Researcher: The target is the Pathogenicity locus protein from bacteria: MKTNYSKPQVIKNLKVIPGVGDKTAGDLWTLGIRQVSDLQGKDPELLYHRLCHEAGYQIDRCMLYVLRCAVYYASNPVHDPNLLKWWNWKDHSDQAKPK

The starting minibinder is: MSKLDKIIDELIDKYPEKDLAHEAMSELRQNAGYYFYYYALFFKSFDELRREFLKAYRKVKRRKAKQ

This is the structural model for those sequences.
Amino acid sequence: MKTNYSKPQVIKNLKVIPGVGDKTAGDLWTLGIRQVSDLQGKDPELLYHRLCHEAGYQIDRCMLYVLRCAVYYASNPVHDPNLLKWWNWKDHSDQAKPK
Amino acid sequence: MSKLDKIIDELIDKYPEKDLAHEAMSELRQNAGYYFYYYALFFKSFDELRREFLKAYRKVKRRKAKQ
């Protein structure tokens, strides 16, 4: 267990992840994430479903896209700037965009 | 896809600057989070959610213009 940092400090440290602010960092804390490297190799679908379970309601799918981006961020030492935009992690079939 | 997901997609789609609209969604989440979404679904109208999104959009746009 990696518990040397306080919750406020963990939240501050996690906010380096694109799309992660105070609220989302708190969600990551709830999932047991204590540092950015804890996301390396994690399954973002599983993290999303665990968040919904812990929250007691269905969180919007944009949160899943943020989690996909966060796992990418943590799992790669070098980043494509376009892949740091969490909205680029949605499935195109999930978009309600009229033609 | 949930009712909330459809509403979020509608909000984002109404704005021409799509990157900015997605950043506004992120801004709204951090300030109000899903407490706001939860609250809006059970206690406030979707018109209030639309107004809060517009506030977030303007805030992010103003922040970027300061660069």
């Amino acid at each position: 267990m990696k518990t040397n940092y306080s919750k406020p400090q963990v939240i501050k440290n996690l906010k380096v992840i694109p799309g992660v602010g105070d609220k989302t960092a708190g969600d990551l804390w709830t999932l047991g994430i204590r540092q950015v490297s804890d996301l390396q190799g994690k399954d973002p679908e599983l993290l999303y479903h665990r968040l919904c379970h812990e929250a007691g309601y269905q969180i919007d799918r944009c949160m899943l896209y943020v989690l996909r981006c966060a796992v990418y961020y943590a799992s790669n030492p070098v980043h494509d700037p376009n892949l740091l935009k969490w909205w680029n992690w949605k499935d195109h079939s999930d978009q309600a965009k009229p033609k | 896809m949930s009712k909330l997901d459809k509403i979020i997609d509608e909000l984002i789609d109404k704005y021409p600057e799509k990157d900015l609209a997605h950043e506004a969604m992120s801004e709204l989440r951090q300030n109000a989070g899903y407490y706001f979404y939860y609250y809006a679904l059970f206690f406030k109208s979707f018109d209030e959610l639309r107004r809060e999104f517009l506030k977030a959009y303007r805030k992010v746009k103003r922040r970027k213009a300061k660069q």

Modeller: Every structure and change in binding discussed here is computed, not measured.

Researcher: Should I expect the first step, H22N with Y34V, to leave binding intact or change it?

Modeller: Change it, for the worse, in the prediction. Both mutations are in binder helix 2. H22 rests against the target's W86 and W87 and hydrogen-bonds to its K90, while the smaller asparagine keeps only W87. Valine loses the tyrosine's contacts with target D27 and Y57. Either loss could matter, and the starting design remains the template.

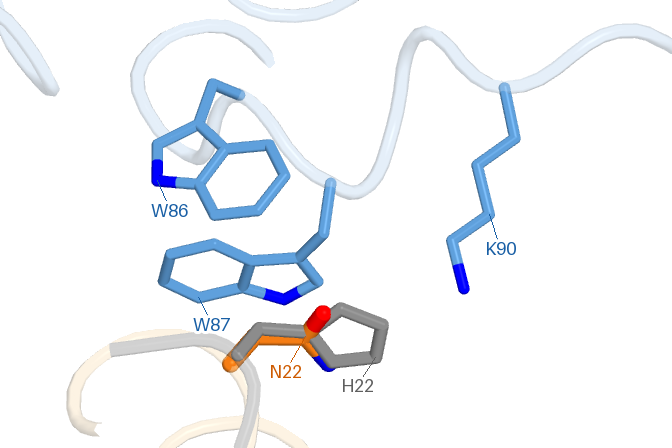
H22N beside target W86, W87 and K90, with the old side chain gray, the new one orange and target residues blue. Only one of the repeated predictions is pictured each time, with dashes for its possible hydrogen bonds; the text follows the consensus of the predictions, so the two can differ.

Researcher: Is the H22F and R29I variant predicted to bind less or more avidly than the template?

Modeller: Far less avidly. R29, also in helix 2, forms a salt bridge with target D60 and touches target M63. Isoleucine cannot pair with that charge, nor can phenylalanine make the histidine's hydrogen bond. Those explanations are inferences, because the variant has no reliable placement on the target.

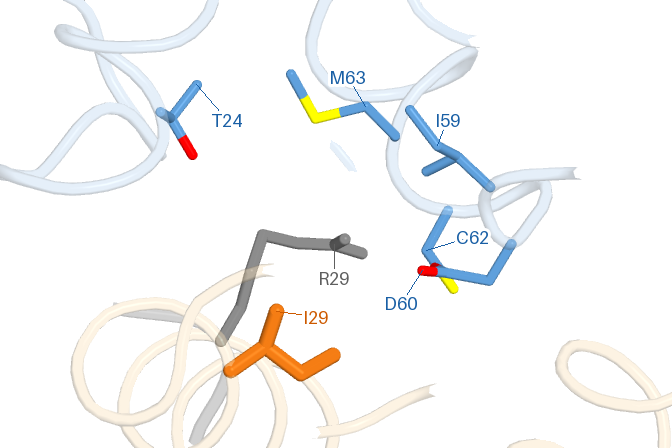
R29I overlaid on the template's pose, near target T24, I59, D60, C62 and M63.

Researcher: Is D9E with D19R deleterious to predicted binding?

Modeller: Yes, severely, and the binding mode becomes uncertain. D9 in helix 1 has no stable target contact, but D19 in helix 2 pairs with target K85 and both touches and hydrogen-bonds to target W87. Putting a positive charge opposite that lysine is the likelier cause, though the mutations are not separated.

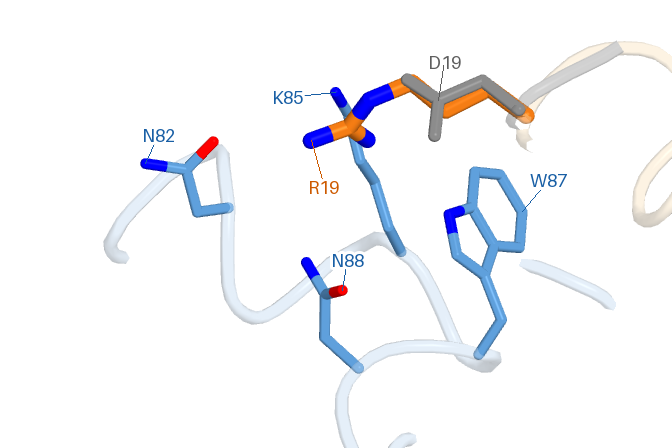
D19R overlaid on the template's pose, near target N82, K85, W87 and N88.

Researcher: Should I expect Y34F with Y38R to alter binding?

Modeller: Expect it to stay about the same, so the template is unchanged. Both helix 2 tyrosines lie against target Y57, and Y34 also meets target D27. Neither replacement holds a steady contact, which suggests these interactions are dispensable. It also points toward H22N as the problem in the first step.

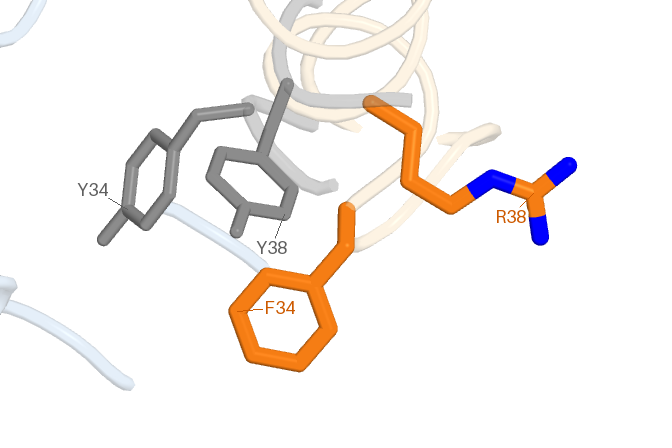
Y34F and Y38R, with the old binder overlaid on the new pose and no target residue close enough to draw.

Researcher: Does M1F with D5E make the modelled binding weaker or stronger?

Modeller: Much weaker, with no dependable bound arrangement. M1 is at the binder's loop-like start and makes no lasting contact. D5, in helix 1, sits against target R61 and hydrogen-bonds to its backbone. Glutamate preserves the charge, but its extra carbon may push the acid group out of position for that bond.

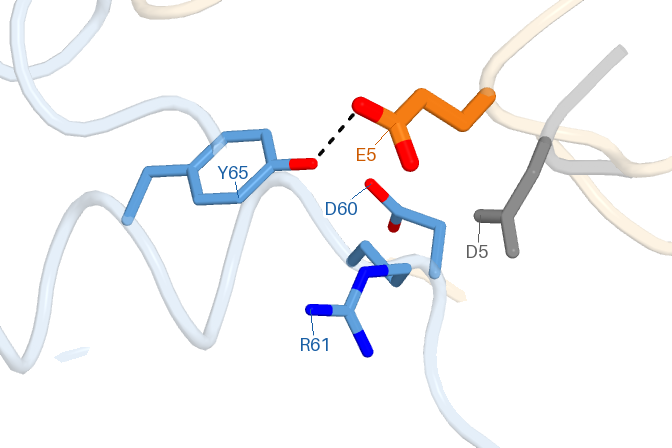
D5E beside target D60, R61 and Y65.

Researcher: Is D5Y with Y35S predicted to harm binding?

Modeller: Yes, greatly. Y35 in helix 2 only grazes target Y57, so suspicion again falls on binder position 5, where a bulky neutral ring would struggle to reproduce aspartate's bond to the target R61 backbone. The new complex is too uncertain to confirm that.

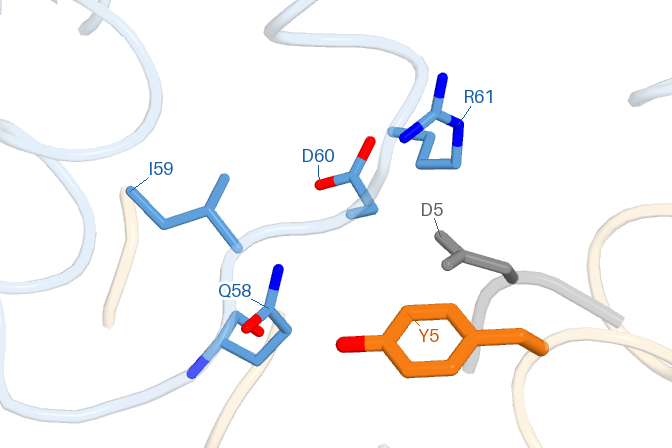
D5Y overlaid on the template's pose, near target Q58, I59, D60 and R61.

Researcher: Would E23R with R29E leave binding intact or change it?

Modeller: Change it, much for the worse, and the prediction settles on no clear complex. In helix 2, E23 leans on target W87 and R29 pairs with target D60. Both charges are reversed here. Glutamate at 29 would face another acid, a plausible source of repulsion, though E23R may contribute too.

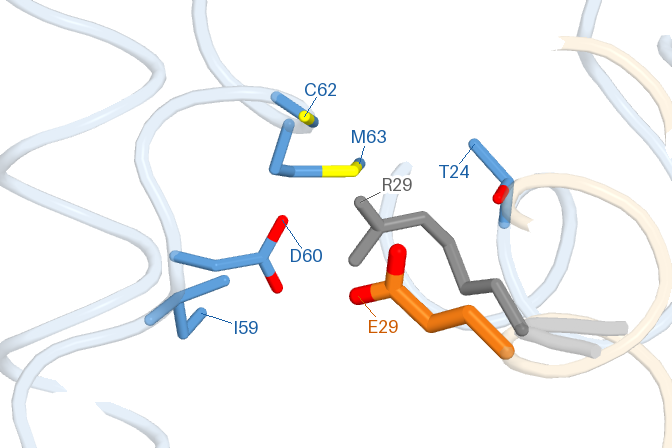
R29E overlaid on the template's pose, near target T24, I59, D60, C62 and M63.

Researcher: Is the D5E and Y35W variant expected to bind less or more tightly than the template?

Modeller: Far less tightly, and its contacts cannot be trusted. Tryptophan enlarges a helix 2 residue that hardly reaches the target. D5E has now fared badly with two different partners, which strengthens the inference that the target's R61 backbone needs aspartate's short reach, and that negative charge alone is not enough.

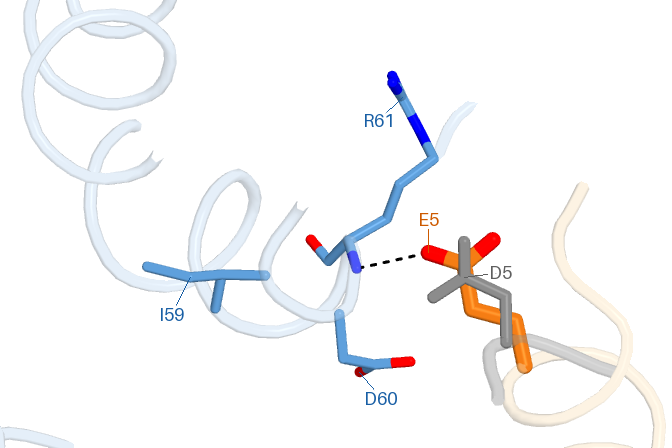
D5E beside target I59, D60 and R61.

Researcher: Is D13Y with R29D deleterious?

Modeller: Yes, predicted binding falls sharply, leaving no credible pose. D13 in helix 1 has no regular partner on the target, whereas R29D puts an acid where arginine pairs with target D60. Isoleucine, glutamate and aspartate at binder position 29 all accompany large losses, and the missing salt bridge could explain all three.

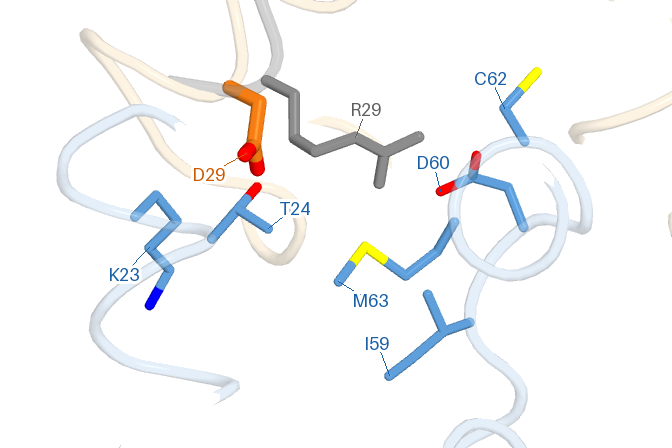
R29D overlaid on the template's pose, near target K23, T24, I59, D60, C62 and M63.

Researcher: What should I expect H22R with E23S to do to binding?

Modeller: Expect a large change for the worse. These helix 2 residues both contact target W87, and H22 also engages target W86 and K90. Arginine would bring a positive charge toward that lysine, while serine offers the tryptophan less surface. Without a reliable structure, I cannot apportion the loss.

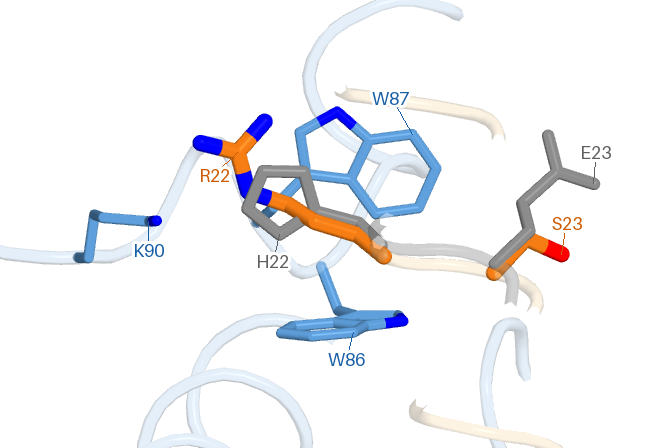
H22R and E23S overlaid on the template's pose, near target W86, W87 and K90.

Researcher: Does the M25I and Q30N variant bind less or more avidly in the prediction?

Modeller: More avidly, and it becomes the template. In helix 2, M25 only brushes target D60 and W86, while isoleucine settles against target C62 and W86. Asparagine keeps glutamine's hydrogen bonds to the target backbone at G19, G21, K23 and T24, and to the T24 side chain. Snugger hydrophobic packing could help, as could making the same bonds with a shorter, less flexible amide.

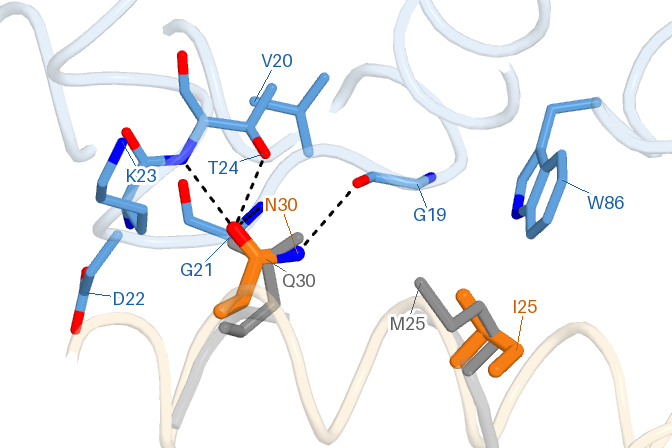
Q30N and M25I beside target G19, V20, G21, D22, K23, T24 and W86.

Researcher: Is F36L with L41D detrimental to this new template?

Modeller: No, it is predicted to be about neutral, and is not kept. Position 36 in helix 2 has no steady contact with either side chain. Further along, aspartate gives up L41's contact with target Y57, again suggesting that patch matters little. Binder H22 also loses its hydrogen bond to target K90, so its packing against the tryptophans may be its more important role.

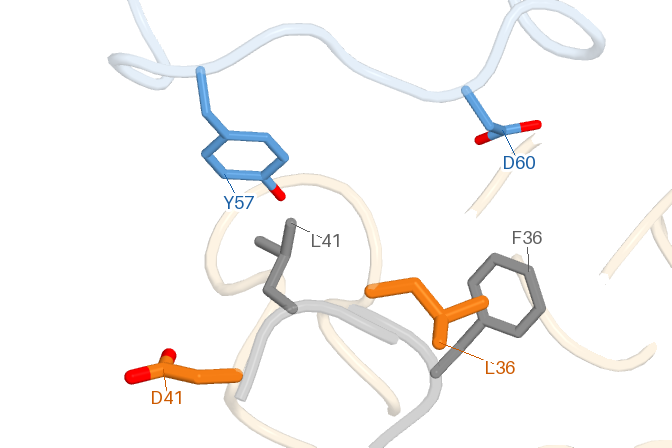
L41D and F36L with target Y57 and D60.

Researcher: Should H22K with I25K preserve binding or change it?

Modeller: Change it, with a steep predicted loss and no well-defined complex. Together, these helix 2 residues cover the target's C62, W86 and W87. Two lysines would put charges against that largely nonpolar surface and near target K90, which probably suits it poorly.

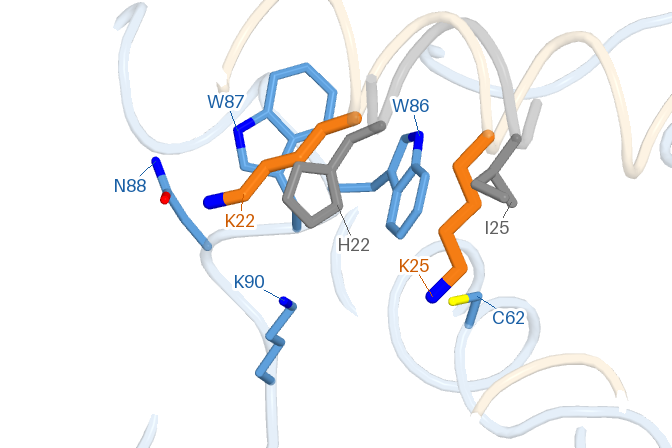
H22K and I25K overlaid on the template's pose, near target C62, W86, W87, N88 and K90.

Researcher: Is computed binding weaker or stronger with I25M and L41K?

Modeller: About equal, so the template stays. Methionine keeps the contact with target W86 but loses target C62. Lysine lies against target Y57 as leucine does, presumably through its carbon chain. Since reverting binder position 25 costs little here, Q30N may account for more of the earlier gain, though L41K clouds the comparison.

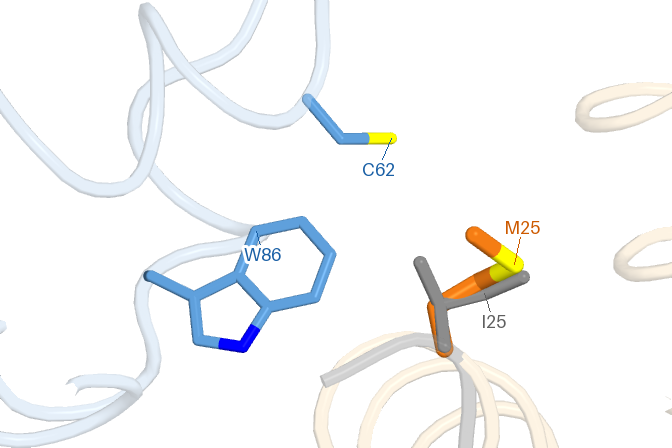
I25M beside target C62 and W86.

Researcher: Is Y15M with F36T deleterious to binding?

Modeller: No, it is predicted to be advantageous, and both mutations join the template. Position 15 is in a binder loop and 36 is in helix 2, and neither holds a target contact before or after. Elsewhere, binder D19 loses its packing against target K85. The contacts do not explain this gain.

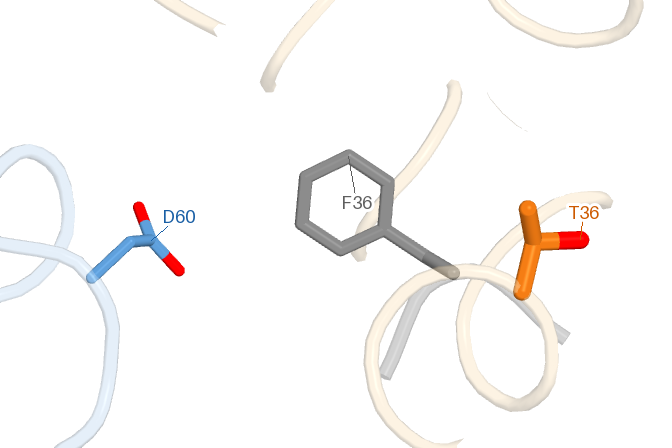
F36T with target D60.

Researcher: Should I expect L4I with D5L to leave binding intact or change it?

Modeller: Change it, much for the worse, as modelled. In helix 1, isoleucine only skims target D60, where L4 sits closely. Leucine at 5 still touches target R61, but its side chain cannot bond to the backbone. Binder I8 gains contact with target C62, yet binder I25 loses it, R29 leaves target M63, and N30 loses its bond to the target K23 backbone. Disturbing helix 1 may therefore shift the whole interface.

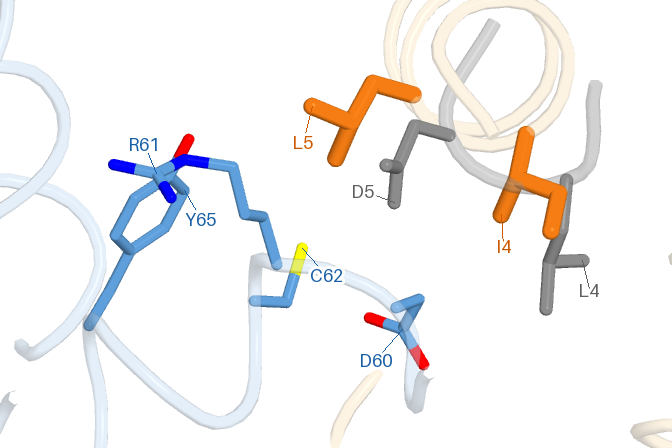
D5L and L4I beside target D60, R61, C62 and Y65.

Researcher: Is the Y35G and Y39F variant predicted to bind less or more avidly?

Modeller: About equally, and it is not carried forward. Neither helix 2 position has a persistent target contact in the template or the variant. That may be why even glycine, which usually destabilizes helices, is tolerated.

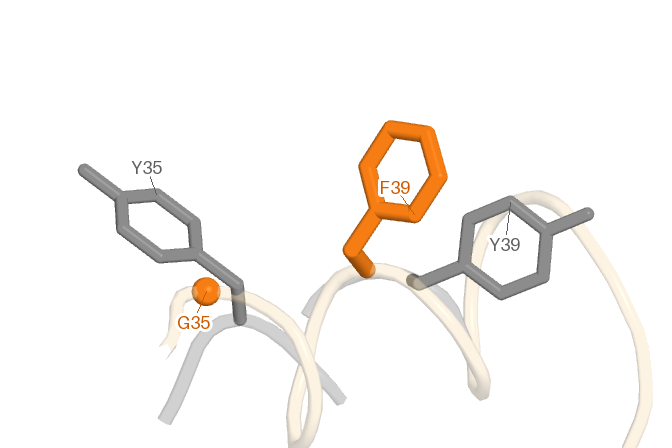
Y35G and Y39F, with no target residue close enough to draw.

Researcher: Which design comes out best overall?

Modeller: The one carrying Y15M, M25I, Q30N and F36T. It has a confidently modelled interface and is predicted to bind better than the start. Its sequence is: MSKLDKIIDELIDKMPEKDLAHEAISELRNNAGYYTYYYALFFKSFDELRREFLKAYRKVKRRKAKQ

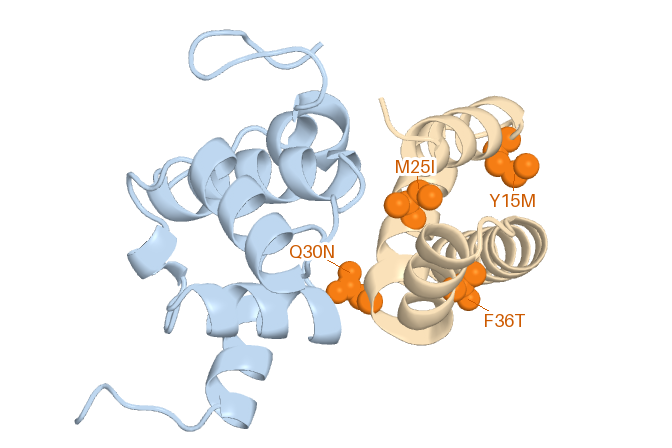
The whole final complex, with the target pale blue, the binder pale orange and side chains that differ from the start as orange spheres.

Researcher: What does this target want from a binder?

Modeller: The predictions favor precisely placed polar side chains. These are aspartate at binder position 5 for the target's R61 backbone, aspartate at 19 for its K85 and W87, arginine at 29 for its D60, and an amide at 30, probably best as asparagine, for its backbone between G19 and T24. They also favor keeping binder H22 and E23 against the target's tryptophans, a hydrophobic isoleucine or methionine at 25 beside target W86, and binder L4 and I8 against target D60. Because the mutations come in pairs, and I8 is never varied, these assignments are inferences.

Binder positions 34, 38 and 41, around target Y57, appear more forgiving, and M15 and T36 are favored together for reasons the contacts do not reveal. The predictions argue against lengthening D5 or making it hydrophobic, reversing the charge of D19, removing the charge of R29, replacing H22, or bringing positive side chains against the target's W86 and W87.